# Recognition of 6-carboxyhexanoate–CoA ligase by a minibinder

The target is 6-carboxyhexanoate–CoA ligase from Aquificota, an enzyme of biotin synthesis; the sequence shown may be one domain of it.

Target sequence: MLLDRQIKELKKINQEIKKAGYNITPIIVGKFALTIYTQGMYPSNMISLLFPDIPLLEKVLKNLGFEKMGDFFVKEDIVVEVSKNFELITEGVFNQIEADGEIINVISLEDLLIDMMKQCVEGDETVCDLIKMLIKSYYSALDFHSIFRKAKDKRAVKKFREFQKSLYN

Starting minibinder, 63 residues: MKKFSNTIDVGGIRLKRVNIIDVLIEALESIKSDSDSDSDSEETIKKSKKLKKFMLKFLKILQ

The site includes an exposed strand, V93 to E98 of the target, against which the binder's second strand pairs. On one side, the binder's hairpin reaches target Q39, Y138 and A141. On the other, its two helices cover a largely nonpolar surface that includes target Y22, I24, P52 and F86.

All structures and effects on binding described here are computed, not measured. Each variant is built on the baseline, the best design so far, and compared with it.

## 1. I8M/R17Y

The double mutation I8M/R17Y is predicted to be damaging. In the baseline, binder I8 rests against target A141, while binder R17 forms a salt bridge with target E110 and a hydrogen bond to the A141 backbone. The variant cannot be placed reliably on the target. Tyrosine has no charge to offer E110, a plausible cost, although the more flexible methionine may also contribute.

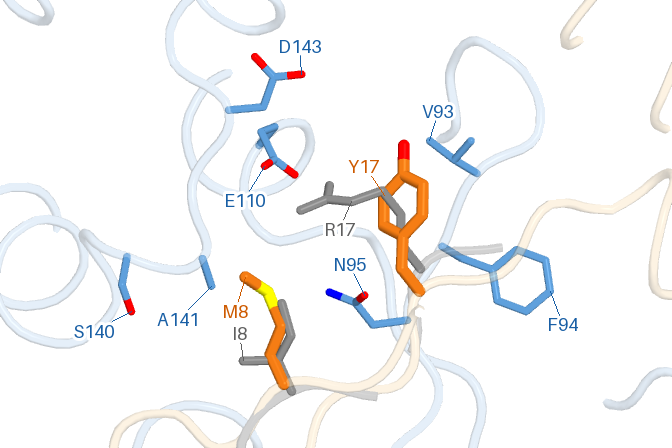
R17Y and I8M near target V93, E110 and A141, with old side chains gray, new ones orange and target residues blue. Only one of the repeated predictions is pictured each time, with dashes for its possible hydrogen bonds; only those that persist from model to model count as bonds in the text.

## 2. N19S/I20V

With N19S/I20V, predicted affinity is higher. Binder V20, at the start of the first helix, keeps the backbone hydrogen bond to target G92 and the contact with F94, and exchanges target I27 for V93. Binder S19, like the asparagine, only grazes the target. Elsewhere, binder L51 gains target I24, while binder F4 loses target Q96 and I103. Smaller side chains may seat this strand-to-helix junction better. Both mutations enter the baseline.

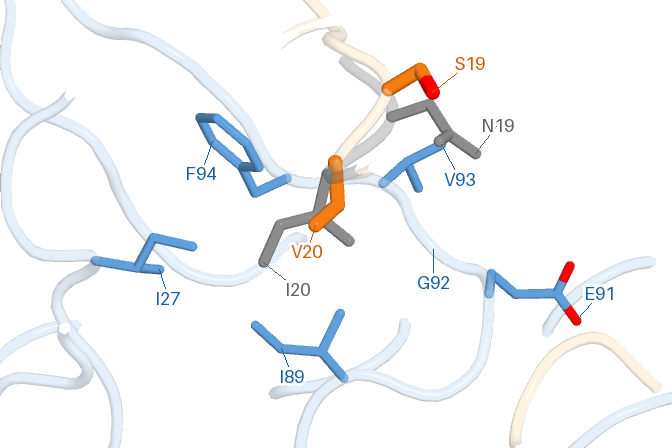
I20V and N19S beside target I27, G92, V93 and F94.

## 3. R14T/L15I

Predicted affinity is lower for R14T/L15I. On the binder's second strand, I15 keeps target Y37 but trades I97 for N95 and Y138. The binder shifts, and its I13 also loses target I97, along with Y37. Position 14 makes only marginal contact as either residue, though threonine removes a positive charge near target E98. Poorer coverage of I97 may explain the decline, but either mutation could cause it.

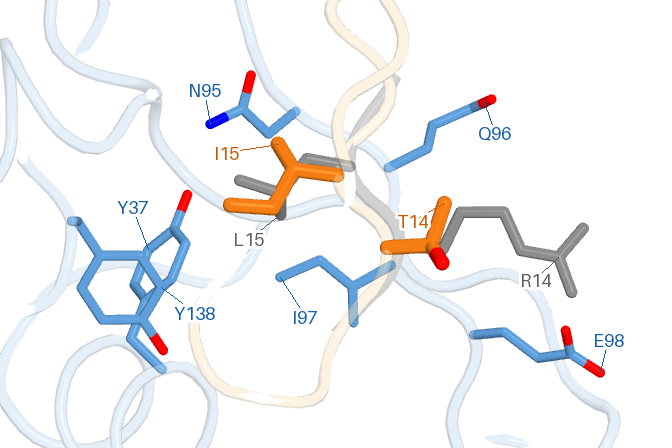
L15I and R14T with target Y37, N95, I97, E98 and Y138.

## 4. R17N/S19K

R17N/S19K is predicted to be severely damaging. Binder R17 pairs with target E110 in the baseline, a role that a short, neutral asparagine cannot fill. Binder position 19 acquires a long, charged side chain beside target G92 to F94. No dependable bound structure emerges, but both replacements of R17 have now accompanied a decline, which suggests that its salt bridge matters.

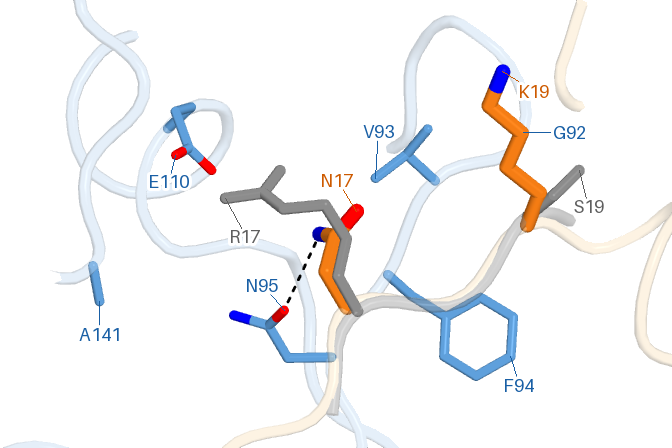
R17N and S19K near target G92, F94 and E110.

## 5. K16V/K47M

Combining K16V with K47M gives a much lower predicted affinity. Binder K16 pairs with target Q96 through the backbone, which valine could in principle still do. Binder K47, on the second helix, lies against target Y22 and hydrogen-bonds to the backbone of target A20. Methionine lacks a side-chain donor for that bond, a possible cause, although the variant's placement is too uncertain to confirm it.

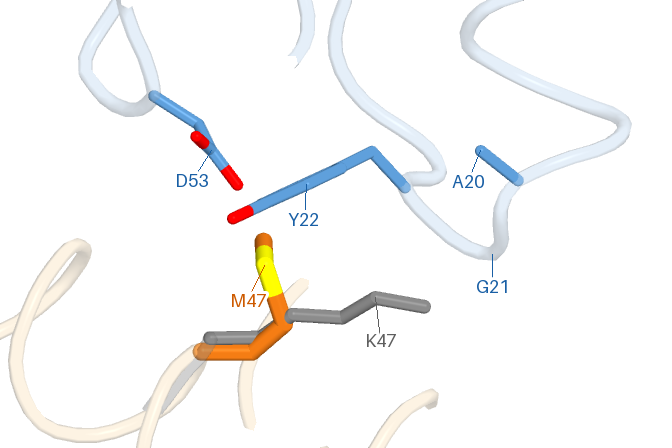
K47M near target A20 and Y22, with the variant laid onto the baseline pose.

## 6. L51I/F54Y

The conservative pair L51I/F54Y is predicted to be damaging. Both residues lie on the binder's second helix, where L51 contacts target Y22, I24 and P52, and F54 contacts target F51, P52 and F86. The variant has no well-defined binding mode. Isoleucine branches closer to the backbone and tyrosine adds a hydroxyl, and either might disturb a close nonpolar fit.

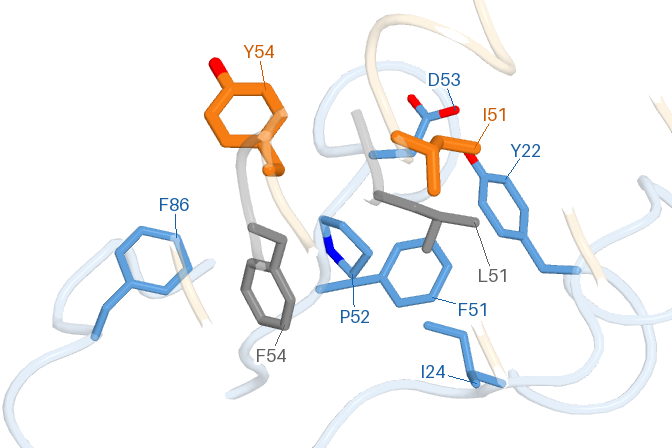
F54Y and L51I among target Y22, I24, F51, P52 and F86, with the variant laid onto the baseline pose.

## 7. V18A/K57F

V18A/K57F lowers predicted affinity. Binder V18 pairs with the backbone of target F94 and nestles against F94 and Q96, while binder K57 leans on target F86. Alanine offers less nonpolar surface and favors strands less than valine does. Phenylalanine might seem a good partner for F86, but the pair brings no net benefit, and the new contacts remain unresolved.

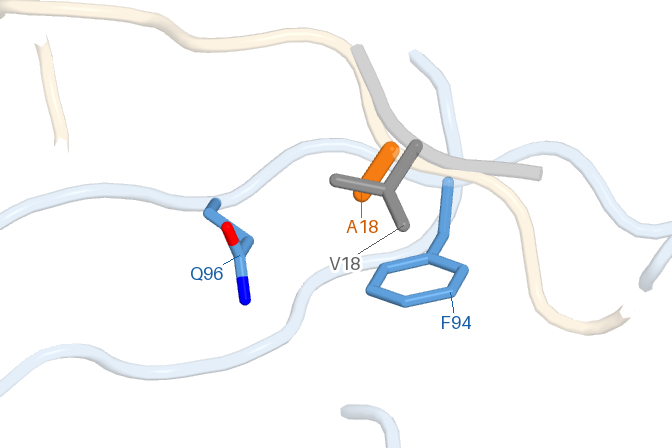
V18A beside target F94 and Q96.

## 8. R14E/L24I

For R14E/L24I, the predicted effect is damaging. Binder R14 only brushes target Q96 to E98, and binder L24, in the first helix, is similarly peripheral to target I24. These slight contacts explain little, and the variant lacks a trustworthy placement. Repulsion between the new glutamate and target E98 is one possibility.

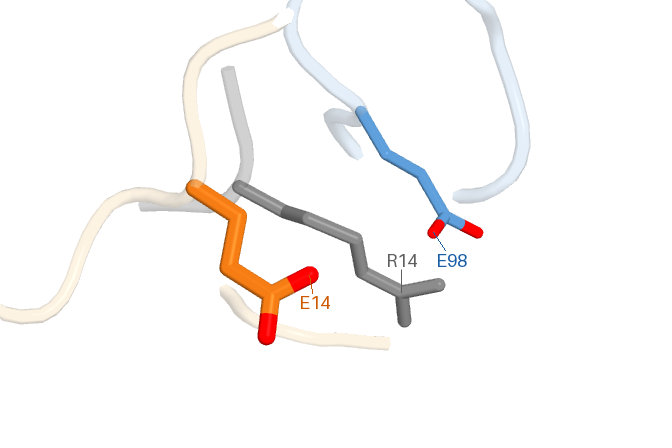
R14E near target E98.

## 9. I31N/F58L

Predicted affinity is far lower with I31N/F58L. Binder F58 covers target F86 and I89, whereas binder I31 sits at the fringe of target G21 and Y22. Leucine reduces the bulk of the former, and asparagine makes the latter polar and less favorable to a helix. Without a credible model of the complex, the two effects cannot be separated.

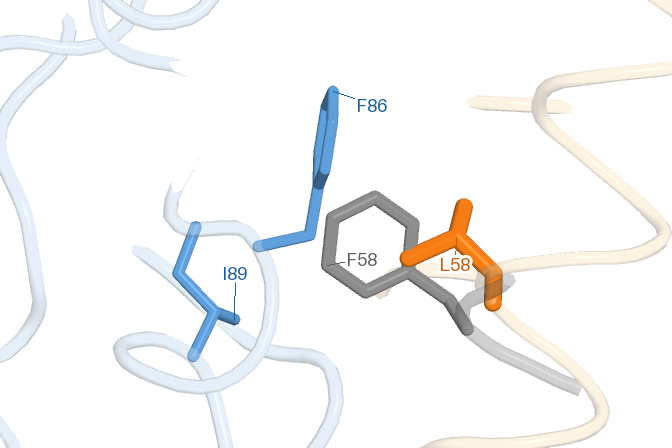
F58L beside target F86 and I89, with the variant laid onto the baseline pose.

## 10. S19T/K50M

The variant S19T/K50M has lower predicted affinity. Binder K50, on the second helix, forms a salt bridge with target D53, and methionine would leave that carboxylate without this polar partner. Threonine adds a methyl group at binder position 19, close to the target strand. Either could matter, and how the variant would sit is unclear.

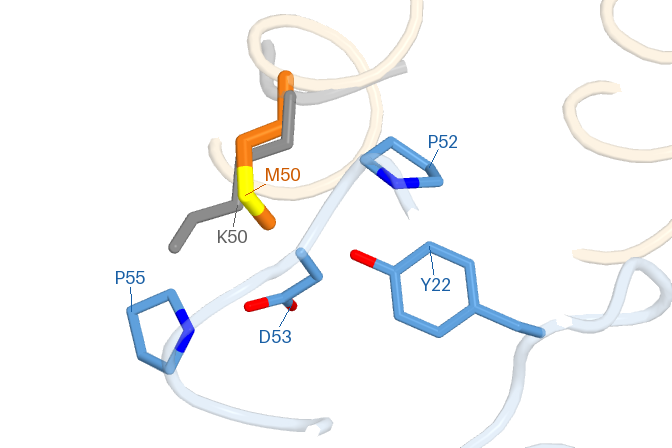
K50M near target P52 and D53, with the variant laid onto the baseline pose.

## 11. G11N/K50H

G11N/K50H is predicted to be strongly advantageous. In the binder's hairpin turn, N11 retains the backbone hydrogen bond to target Q39, adds a hydrogen bond to the backbone of target S137, and contacts S137 and Y138. Asparagine suits turns that often use glycine while supplying a polar side chain. Binder H50 gives up the salt bridge and lies against target P52 and D53.

The salt bridge is therefore dispensable in this combination, and histidine, unlike methionine, still offers D53 a polar neighbor. The gain may come from either mutation or both, and it outweighs binder I13 losing target Y37. Both are carried forward.

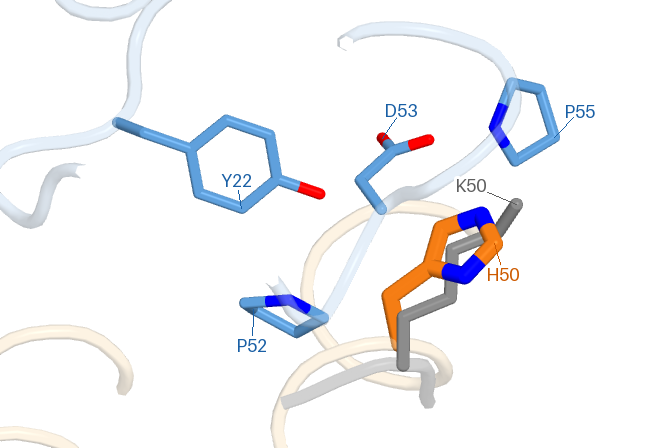
K50H with target Y22, P52, D53 and P55.

## 12. F54M/K57I

F54M/K57I is predicted to be highly damaging. Binder F54 contacts target L50, F51, P52 and F86, but M54 lies by target Y22 and N23 instead. Binder position 57 moves from target F86 to P52. As the binder shifts, its K47 loses both target Y22 and the hydrogen bond to target A20. The original pair appears to hold the second helix in register.

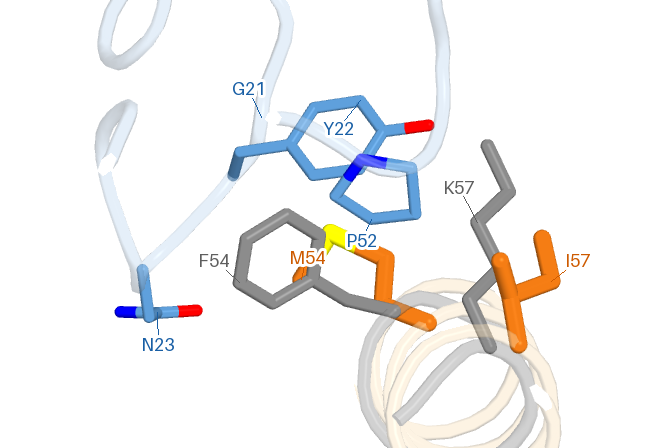
F54M and K57I near target Y22, N23 and P52, with the old binder laid onto the new pose.

## 13. M1H/K2L

At the binder's N-terminus, M1H/K2L is predicted to be tolerated, with essentially unchanged affinity. Neither position engages the target consistently before or after, which probably explains the indifference. Binder F54 loses its contact with target L50 at no evident cost. The baseline stays as it is.

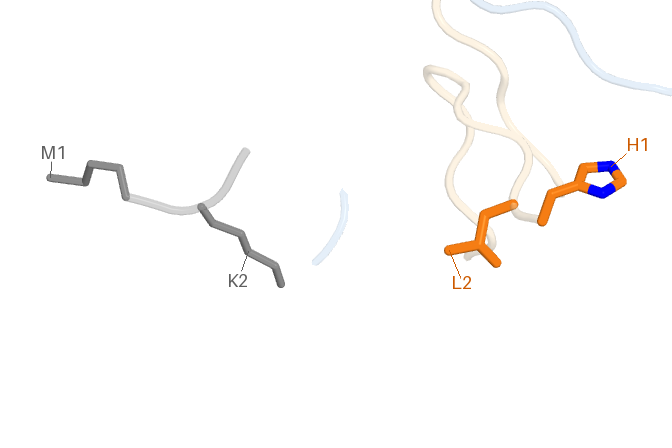
M1H and K2L, with the old binder laid onto the new pose and no target residue close enough to be drawn.

## 14. I13L/F58I

I13L/F58I raises predicted affinity. Binder L13 keeps target Q39 and I97 and also reaches Y37, perhaps because leucine branches farther from the backbone. Binder I58 retains target I89 but releases F86. Elsewhere, binder R17 gains a salt bridge with target E91, and binder I31 meets target Y22.

Position 58 evidently need not be aromatic, which casts some suspicion on I31N in variant 9, although leucine and isoleucine differ in shape. Both mutations join the baseline.

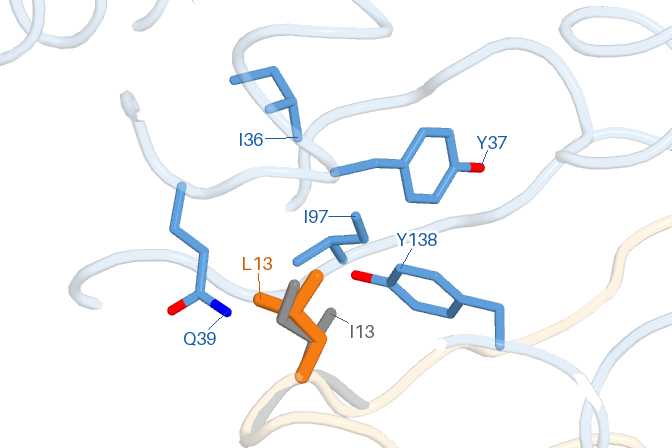
I13L among target Y37, Q39, I97 and Y138.

## 15. K16R/A27L

With K16R/A27L, predicted affinity is much lower. Binder R16 preserves the backbone pairing with target Q96 and even adds a hydrogen bond to it. On the first helix, binder A27 fits against target I24, whereas L27 meets Y22 and N23 instead. Binder I31 loses target Y22, binder H50 loses target P52, and binder L13 loses target I97. Crowding by the larger leucine is a reasonable inference, though it is not tested alone.

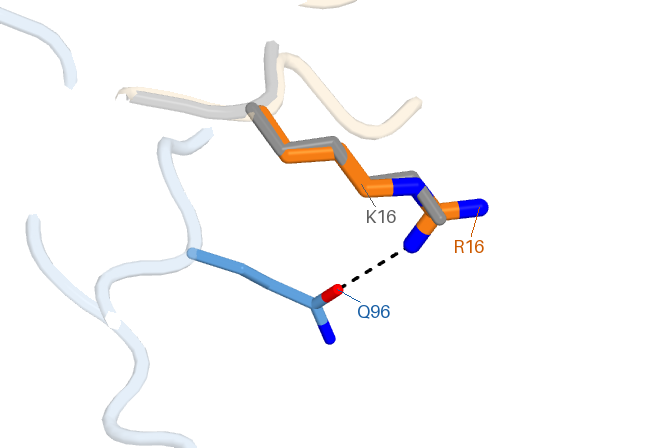
K16R beside target Q96.

## 16. M1H/K16H

M1H/K16H leaves predicted affinity about the same. Binder position 1 remains free of lasting contact. Binder H16 keeps the backbone bond to target Q96 and rests against that residue, while binder L13 loses target I97. Position 16 seems to work mainly through its backbone, which points toward the partner mutations in variants 5 and 15 without clearing valine or arginine. Neither mutation is kept.

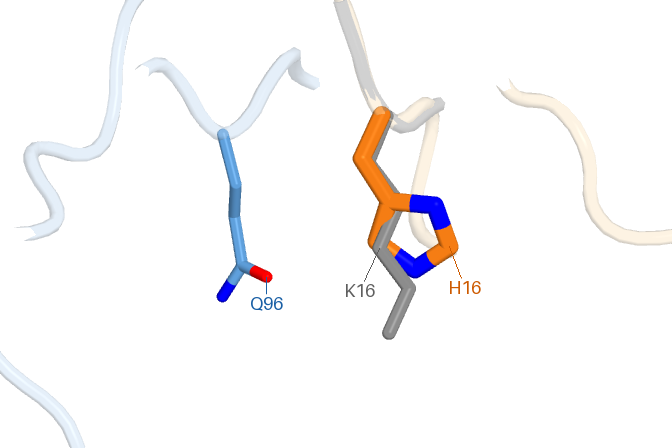
K16H beside target Q96.

## 17. L15I/S33E

L15I/S33E is predicted to be tolerated, with no clear gain. Binder I15 keeps target I97 and exchanges Y37 and Y138 for N95. Binder position 33, in the first helix, has no persistent target partner as either residue. Since isoleucine is accepted at position 15 here, the loss in variant 3 may owe more to R14T or to the different baseline. The variant is not adopted.

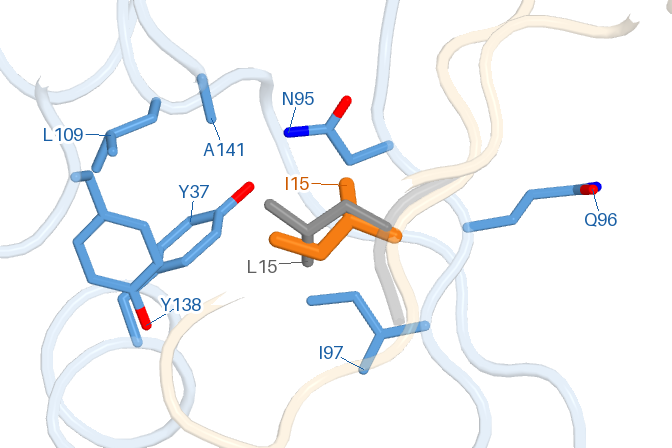
L15I among target Y37, N95, I97 and Y138.

## 18. F54M/K57I

Applied to the updated baseline, F54M/K57I again gives a far lower predicted affinity. Binder M54 leaves target F51, P52 and F86 for N23 and I24, and binder I57 leaves target F86 for Y22, I24 and P52. In the shifted complex, binder R14 gains a salt bridge with target E98, but binder R17 loses target E91 and binder V23 loses target F94. The repeated displacement supports an anchoring role for F54, K57 or both.

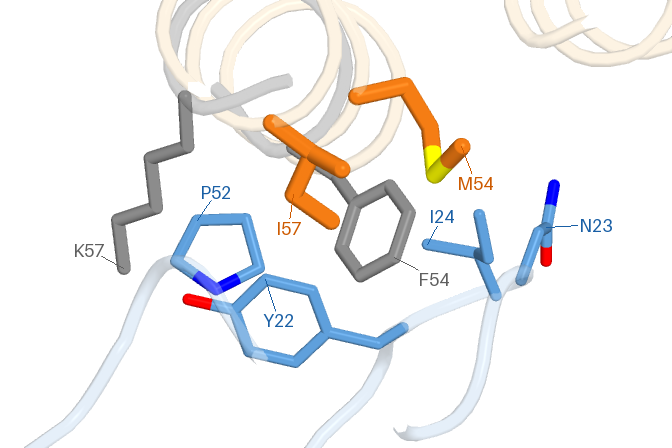
F54M and K57I near target Y22, N23, I24 and P52, with the old binder laid onto the new pose.

## 19. V20A/A27V

V20A/A27V is predicted to be severely damaging. Binder V20 contacts target G92, V93 and F94, and alanine would cover less of them. Valine adds bulk where binder A27 meets target I24. The variant's position cannot be established, but both enlargements of A27 accompany large losses. If shrinking position 20 helped in variant 2, that benefit may stop at valine.

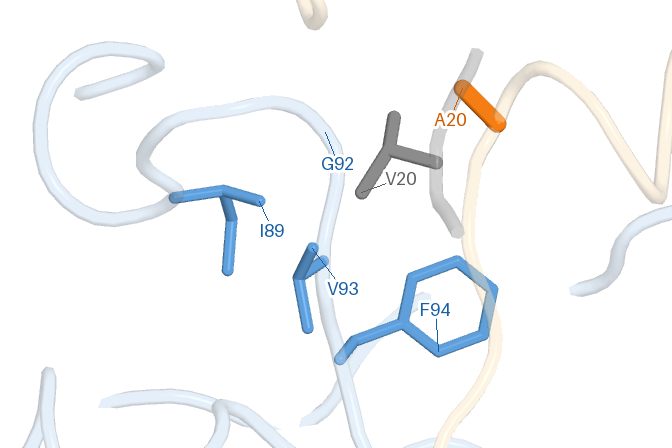
V20A near target I89, G92, V93 and F94.

## The resulting design

The best design is variant 14, which carries G11N/I13L/N19S/I20V/K50H/F58I. Its predicted affinity is much higher than that of the starting binder, and its interface is modelled with confidence. In this model, binder H50 also hydrogen-bonds to target D53 and reaches P55.

Final sequence: MKKFSNTIDVNGLRLKRVSVIDVLIEALESIKSDSDSDSDSEETIKKSKHLKKFMLKILKILQ

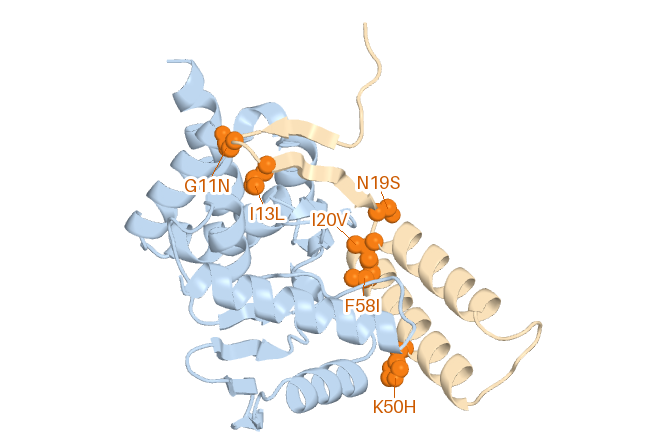
The whole final complex, with the target pale blue, the binder pale orange and side chains that differ from the start as orange spheres.

## What the target wants from a binder

Because the mutations come in pairs, individual preferences remain inferences. The predictions favor backbone pairing of binder positions 16, 18 and 20 with target Q96, F94 and G92, with valine at 18 and 20. In the binder's hairpin, they favor asparagine at 11 for target Q39 and S137, aliphatic residues at 13 and 15 around target Y37 and I97, and arginine at 17 for target E91 and E110.

On the binder's helices, the favored arrangement has a small A27 against target I24, a nonpolar I31 and a hydrogen-bonding K47 by target Y22, and H50 beside target P52 and D53. Binder L51, F54, K57 and I58 cover the nonpolar surface from target Y22 to F86 and I89.

The predictions argue against removing the positive charge at binder position 14 or 17, enlarging A27, trimming V18 or V20 to alanine, and replacing F54 and K57 together. Binder positions 1, 2 and 33 appear to accept change but offer no predicted gain.